Researcher: The target is a nucleotidyltransferase domain-containing protein from Mesorhizobium, possibly just one domain of it, and the binder is a nanobody.

Target sequence: MFPPMHVPPAMRLRVPAEIKPLIDEIRVRLNPDSIWLFGSRARGDHRPDSDWDILVALPDDSEADLLDPLIGWSIQHDVGIPATILSTTSSALAASWDSRNTIAYDIARNGRRLDV

Starting nanobody: QVQLQESGGGLVMTGGSLRLSCAVSGRGFRPYIVAWFRQAPGKEREFVSGMLWMSGTPYSADSVKDRFTISRDKTKNTVYLQMNSLKPEDTAVYYCAASGPGAILNLDDPKGYAYWGQGTQVTVSS

Predicted structure:
Amino acid sequence: MFPPMHVPPAMRLRVPAEIKPLIDEIRVRLNPDSIWLFGSRARGDHRPDSDWDILVALPDDSEADLLDPLIGWSIQHDVGIPATILSTTSSALAASWDSRNTIAYDIARNGRRLDV
Amino acid sequence: QVQLQESGGGLVMTGGSLRLSCAVSGRGFRPYIVAWFRQAPGKEREFVSGMLWMSGTPYSADSVKDRFTISRDKTKNTVYLQMNSLKPEDTAVYYCAASGPGAILNLDDPKGYAYWGQGTQVTVSS
């Protein structure tokens, strides 16, 4: 299992055109270290109307206010693209990477890192 | 202001099935994650199954993932747990929980859930 900062090329994905405005806004408002797609769209078993599941890893020295889930909600609301946007820190993501029953564990096995 | 109410518990034989429901009421319900936990006598509360509310993406503990299925109906604000192939070790009080405003990476940490139901007893007999 590769750590989050050393994922193989097969886990990397160019930002899909249909969510580029969403990803652009995430970058502006959150200044992330990495952005991850997970859920059915990462596995490839989604329906065309499936929601987007996105996890944003922030620099560890980010203001704690940026972890407020209302920010992720407001981003998808303002952009108009339905998505679940979760935020964590890069160190918390790495610490949970092999911990069962975490979203990080699912990302490590089925997720895609978005190339921005 | 948010209230969670479980139902559907009861006594069932080994190999049987039950479907638990968790009705959510109260204005402003907007969890990221909803989950089922269980607690057997003398044990700590443990994670059973959870899901991302908006997308419906499910997660389950390994001990139940082939037997239990979490689902939800957004129009009824209701979360379900379908429990199949029940074993005596599944005997516990089952709790519905929903996340508060903070982000949760560790679905199995009860501290990440702000809203809890009162619990419903599930008893699996030989």
């Amino acid at each position: 299992m590769f750590p989050p900062m050393h994922v193989p090329p097969a886990m990397r994905l160019r930002v899909p055109a249909e969510i580029k405005p969403l990803i652009d806004e995430i970058r502006v408002r959150l200044n992330p270290d990495s952005i991850w797609l997970f859920g059915s769209r990462a596995r490839g078993d989604h329906r065309p109307d499936s929601d987007w599941d996105i996890l944003v890893a922030l620099p560890d020295d980010s203001e704690a206010d940026l972890l407020d889930p209302l920010i992720g909600w407001s981003i998808q609301h303002d952009v108009g693209i339905p998505a679940t946007i979760l935020s964590t820190t890069s160190s918390a993501l790495a610490a949970s990477w092999d911990s069962r029953n975490t979203i990080a564990y699912d990302i490590a096995r089925n997720g895609r890192r978005l190339d921005v | 202001q948010v209230q969670l109410q479980e139902s559907g518990g009861g006594l069932v034989m080994t190999g049987g099935s039950l479907r638990l429901s968790c009705a959510v009421s109260g204005r402003g319900f907007r969890p990221y994650i909803v989950a089922w936990f269980r607690q057997a006598p003398g044990k700590e509360r443990e994670f059973v199954s959870g899901m991302l509310w908006m997308s419906g993406t499910p997660y389950s503990a390994d001990s139940v993932k082939d037997r239990f299925t979490i689902s939800r109906d957004k129009t009824k604000n209701t979360v379900y747990l379908q429990m199949n192939s029940l074993k005596p070790e599944d005997t516990a009080v089952y709790y519905c929980a929903a996340s508060g405003p903070g982000a949760i990476l560790n679905l199995d940490d009860p501290k990440g859930y702000a809203y809890w139901g009162q619990g419903t007893q599930v008893t699996v007999s030989s």

What is the site like?

Modeller: It combines strand residues, including the target's D53 and L86, with nearby helices and loops, notably around P69 and from R100 to D106. All three CDRs and some framework residues reach it. Numbering runs sequentially along each chain, with no antibody scheme. Every structure and binding effect here is a computed prediction, not an experimental measurement.

Researcher: Each mutant is compared with the template, the best design so far. What about G102Y in the binder's CDR3, where glycine only grazes the target's P69?

Modeller: Predicted binding is essentially unchanged, so the template stays. Tyrosine rests against P69, while the binder's Y32 and A103 gain contacts with the target's T84 and L86. There seems to be room for a ring, but the extra contact brings no clear benefit.

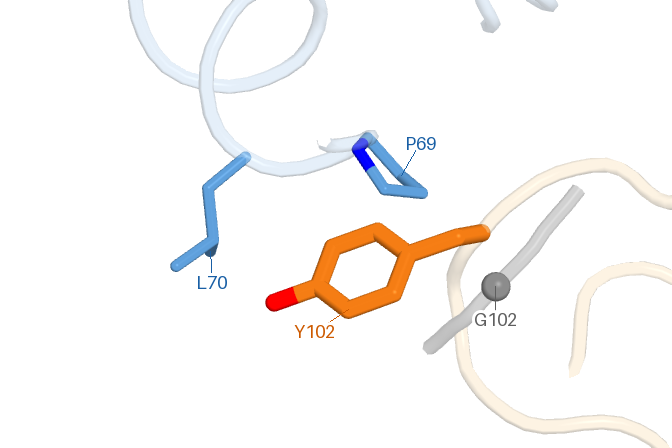
G102Y near the target's P69 and L70, with the old binder laid onto the new pose, the old residue in gray, the new one in orange and target residues in blue. Only one of the repeated predictions is pictured each time, with dashes for its possible hydrogen bonds; the text follows the consensus of the predictions, so the two can differ.

Researcher: In CDR2, T57 hydrogen-bonds to the target's D53. How does T57N fare?

Modeller: It is predicted to improve binding and becomes the template. Asparagine bonds to the target's R43 instead. Its amide reaches farther than threonine's hydroxyl and can accept a hydrogen bond from arginine, which probably suits this polar patch.

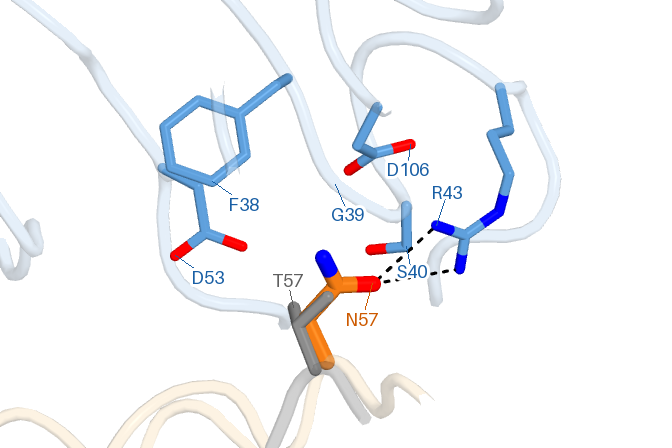
T57N with the target's F38, R43, D53 and D106.

Researcher: Take G28T with L107I. G28 in CDR1 has no lasting target contact. L107 in CDR3 lies against the target's N101, and their backbones share a hydrogen bond.

Modeller: The pair gives a large predicted loss and is dropped. No reliable binding pose emerges. Isoleucine branches close to the backbone and might disturb the pairing with N101, but replacing a flexible glycine could also reshape CDR1. The effects can't be separated.

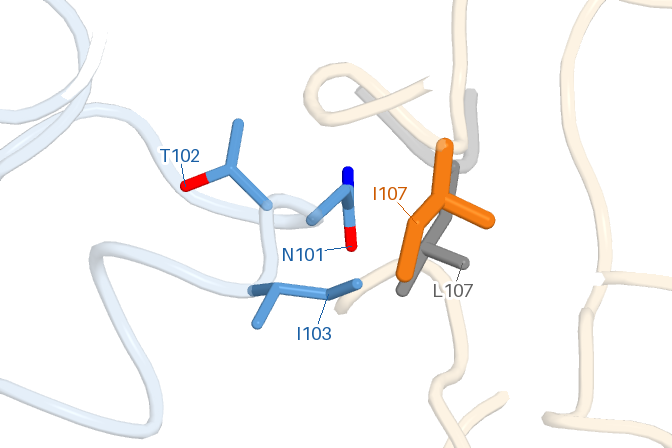
L107I with the target's N101, T102 and I103.

Researcher: And L105V? This CDR3 leucine sits against the target's T88 and makes a backbone hydrogen bond with I103.

Modeller: That mutant is far inferior by the score, and the template stands. The complex can't be modelled with confidence, so any reason is tentative. Valine is nonpolar too, but shorter and branched nearer the backbone, and may not fill the same space.

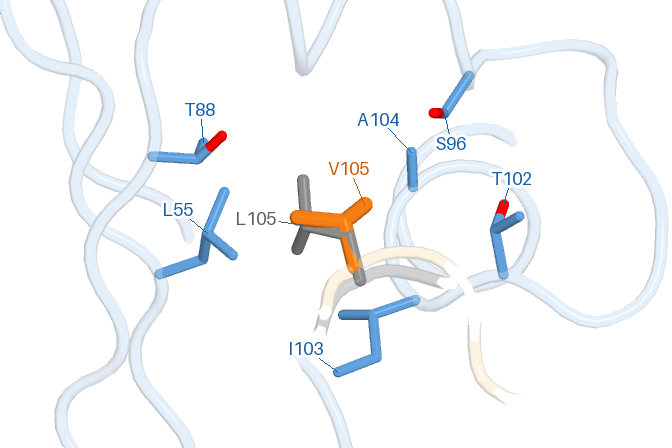
L105V with the target's L55, T88, S96 and I103.

Researcher: M54 in CDR2 only brushes the target's D51 and T84. What does M54G do?

Modeller: It is expected to enhance affinity, and it joins T57N in the template. Glycine is just as marginal a contact, but the binder's N57 gains a hydrogen bond to the target's D106. Removing a bulky side chain, or freeing the backbone, may let CDR2 settle more favorably.

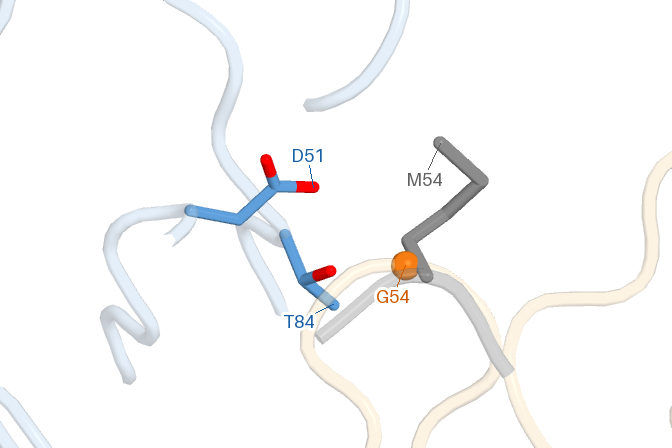
M54G with the target's D51 and T84.

Researcher: Consider Y32Q with N57T. Y32 in CDR1 touches the target's P69 and W73 and bonds to the backbone of P69. N57 bonds to the target's R43 and D106.

Modeller: Together they are predicted to impair binding, so neither is kept. Glutamine lies against P69 and L86 and bonds to the backbone of the target's I85, while threonine returns to D53. Undoing the earlier gain at 57 plausibly contributes, but the effect of Y32Q alone is unknown.

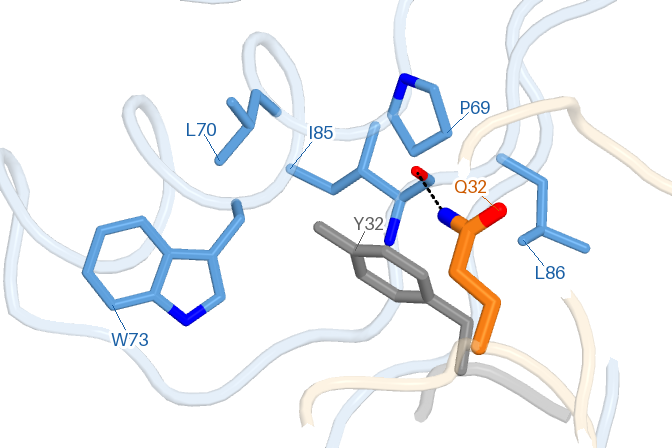
Y32Q with the target's P69, W73, I85 and L86.

Researcher: In the template, Y59 of CDR2 both leans on the target's D106 and hydrogen-bonds to it. What happens with Y59N?

Modeller: Expected affinity falls sharply, and tyrosine stays. The mutant has no dependable pose. Asparagine can donate a hydrogen bond, but it probably lacks the reach and broad surface of tyrosine.

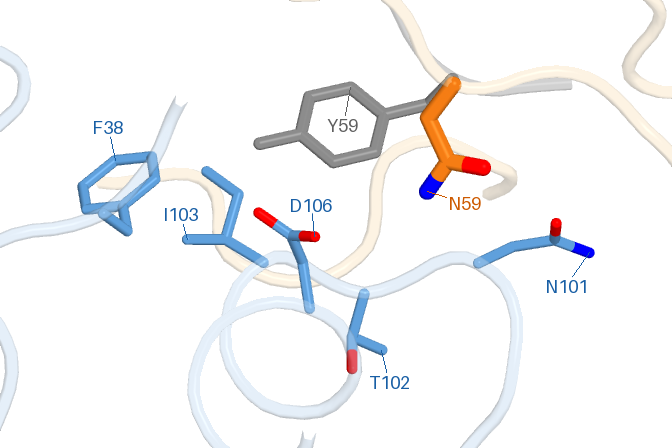
Y59N with the target's F38, I103 and D106.

Researcher: What about L107S, replacing the leucine that has side-chain and backbone contact with the target's N101?

Modeller: The predicted loss is large, so the edit is discarded. Serine still bonds to the backbone of N101 but no longer nestles against that residue. The binder's R30 and P101 gain contacts with the target's W73 and P69, while N57 and Y59 lose their bonds to R43 and D106. Leucine's bulk may help hold the whole binder in the orientation CDR2 needs.

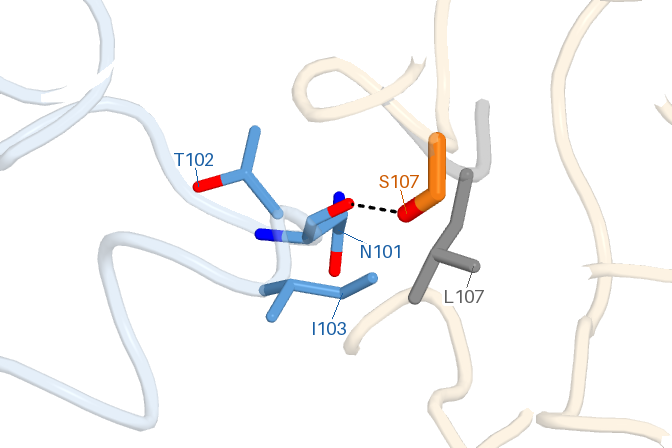
L107S with the target's N101, T102 and I103.

Researcher: L105 in this template fits against the target's T88, A92 and I103, with its backbone bond to I103. How about L105Q?

Modeller: It is expected to reduce affinity greatly and isn't carried forward. Glutamine keeps only a faint contact with I103, and the backbone bond is gone. A polar amide is probably a poor match for this largely nonpolar spot, even on a side chain with enough length.

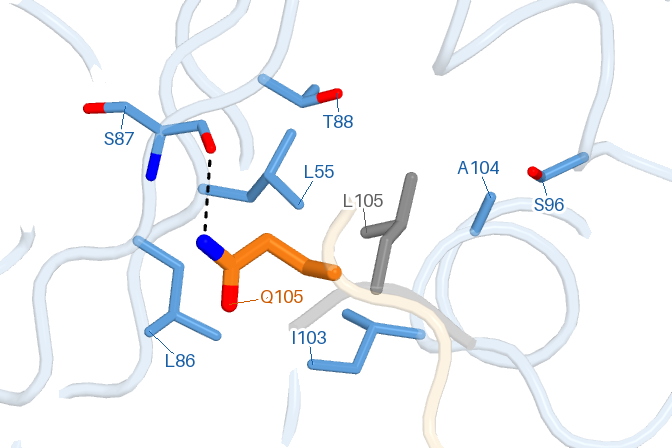
L105Q with the target's L55, L86, T88 and I103.

Researcher: Y59F removes just the hydroxyl from the tyrosine that touches and bonds to the target's D106. What follows?

Modeller: By the score it is much inferior, and the template is unchanged. Phenylalanine contacts the target's I103 and D106 but can't bond to the carboxylate, and the binder's N57 loses its D106 bond as well. The hydroxyl appears to support a shared polar network.

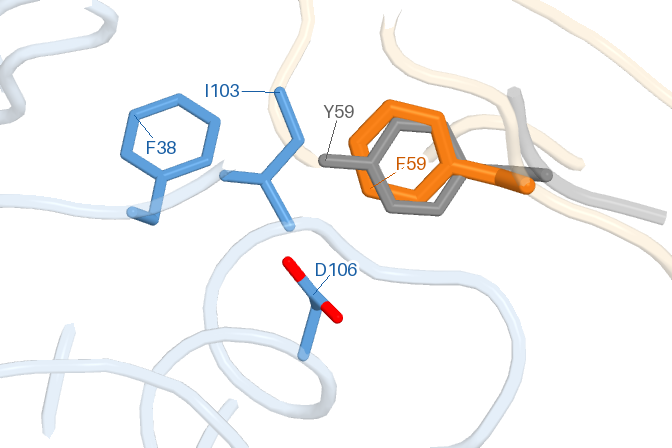
Y59F with the target's F38, I103 and D106.

Researcher: And Y59W, putting a larger ring in place of that partner of D106?

Modeller: This is predicted to impair binding severely, so it is set aside. Tryptophan spreads over the target's F38, I103 and D106, yet neither it nor N57 bonds to D106. Taken with asparagine and phenylalanine, this suggests the position needs a hydrogen-bond donor held just where tyrosine holds it.

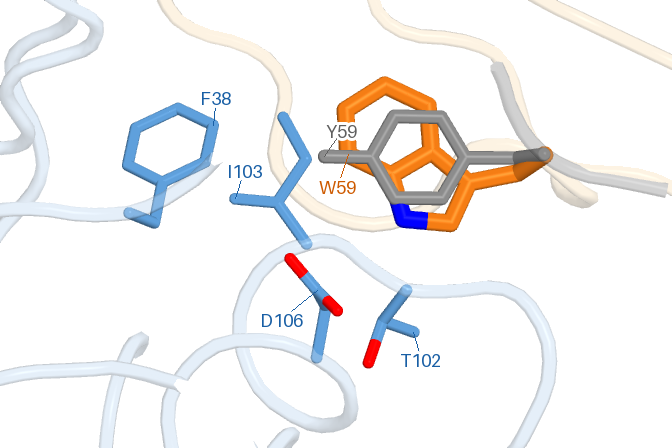
Y59W with the target's F38, I103 and D106.

Researcher: What does L105N do to the leucine seated against the target's T88, A92 and I103?

Modeller: It brings a steep predicted loss, and leucine stays. Asparagine merely skims the target's S96, N101, T102 and I103, without the backbone bond. It resembles leucine in shape but is polar. Alongside valine and glutamine, that implies both reach and nonpolar character matter here.

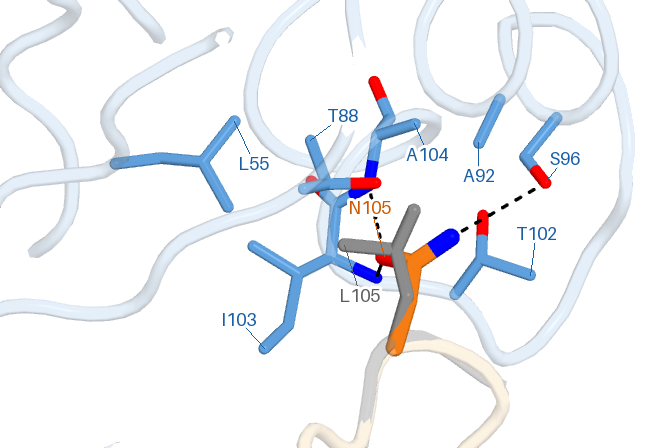
L105N with the target's T88, A92, S96 and I103.

Researcher: R30 in CDR1 has only a glancing contact with the target's W73. What about reversing its charge with R30D?

Modeller: The mutant is about level by the score, so the template keeps arginine. Aspartate finds no stable partner on the target. The position probably lies too far toward the edge for its charge to matter much.

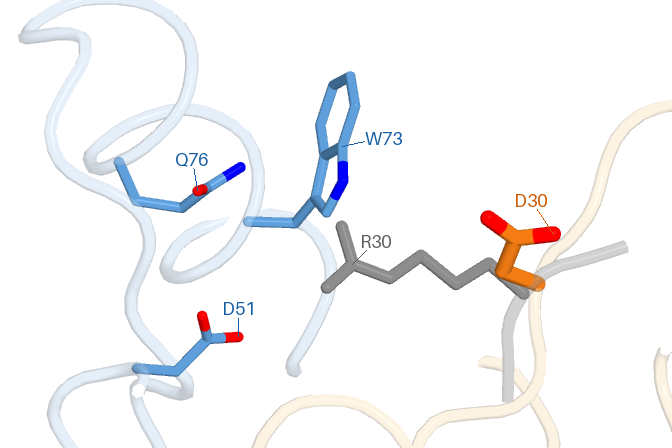
R30D with the target's D51, W73 and Q76.

Researcher: Take P101R with A103T, both in CDR3. P101 lightly touches the target's D68 and P69, and A103 lightly touches its L67, P69 and S87.

Modeller: The pair yields a predicted gain and enters the template. Arginine forms a salt bridge with D68, and threonine hydrogen-bonds to the backbones of L67 and S87. The binder's Y32 loses its bond to P69, and L105 its contact with T88. Turning loose contacts into matched polar ones likely outweighs those losses, though neither edit can be credited alone.

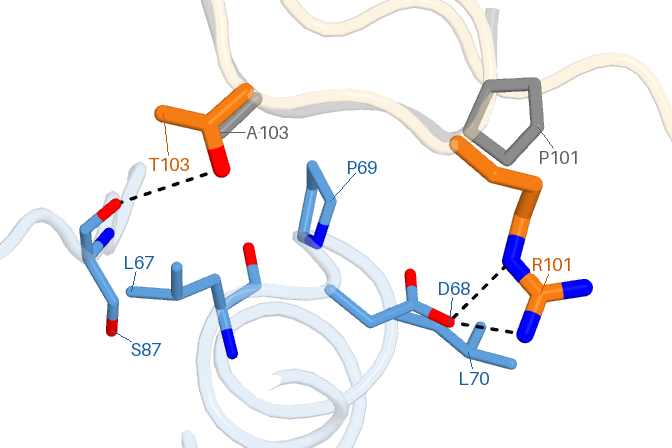
A103T and P101R with the target's L67, D68, P69 and S87.

Researcher: S55 in CDR2 hydrogen-bonds to the target's D53. How does S55N compare?

Modeller: It is expected to reduce affinity drastically and is not adopted. No trustworthy pose is found, so contacts can't explain the result. Perhaps the larger amide doesn't fit where a small hydroxyl meets D53.

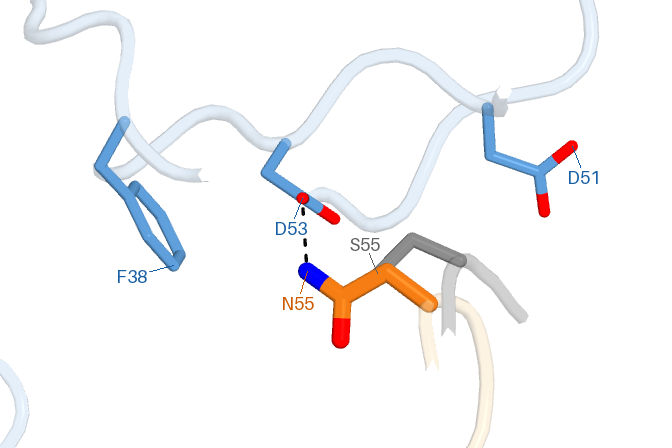
S55N with the target's F38, D51 and D53.

Researcher: Which design is best overall?

Modeller: The one carrying M54G, T57N, P101R and A103T. It is far superior to the start by the score, and its interface is predicted with confidence.

Final nanobody: QVQLQESGGGLVMTGGSLRLSCAVSGRGFRPYIVAWFRQAPGKEREFVSGMLWGSGNPYSADSVKDRFTISRDKTKNTVYLQMNSLKPEDTAVYYCAASGRGTILNLDDPKGYAYWGQGTQVTVSS

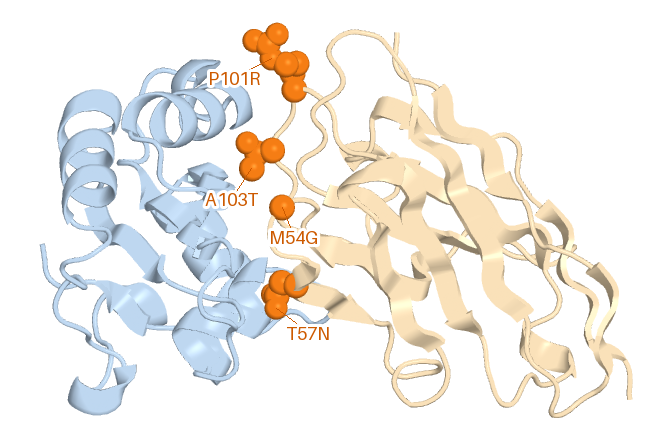
The final complex, with the target in pale blue, the binder in pale orange and side chains that differ from the start as orange spheres.

Researcher: What does this target want from a binder?

Modeller: In CDR3, the predictions favor leucines at 105 and 107, with their backbones paired to the target's I103 and N101. They also favor the binder's R101 and T103 as a pair, facing the acidic D68 and the backbones of L67 and S87.

In CDR2, they favor precisely placed polar groups: a small hydroxyl at 55 for the target's D53, an amide at 57 for R43 and D106, and tyrosine at 59 for D106, with glycine nearby at 54. The binder's Y32 against P69 and L86, and framework salt bridges from D62 to the target's R100 and K74 to its D51, also feature in the model, though their individual worth is untested.

The predictions argue against a shorter or polar residue at 105, serine at 107, asparagine at 55, and trading tyrosine at 59 for another ring or a short amide. More contact alone is not enough: a ring at 102 makes little predicted difference, and tryptophan at 59 touches more of the target yet fares far worse.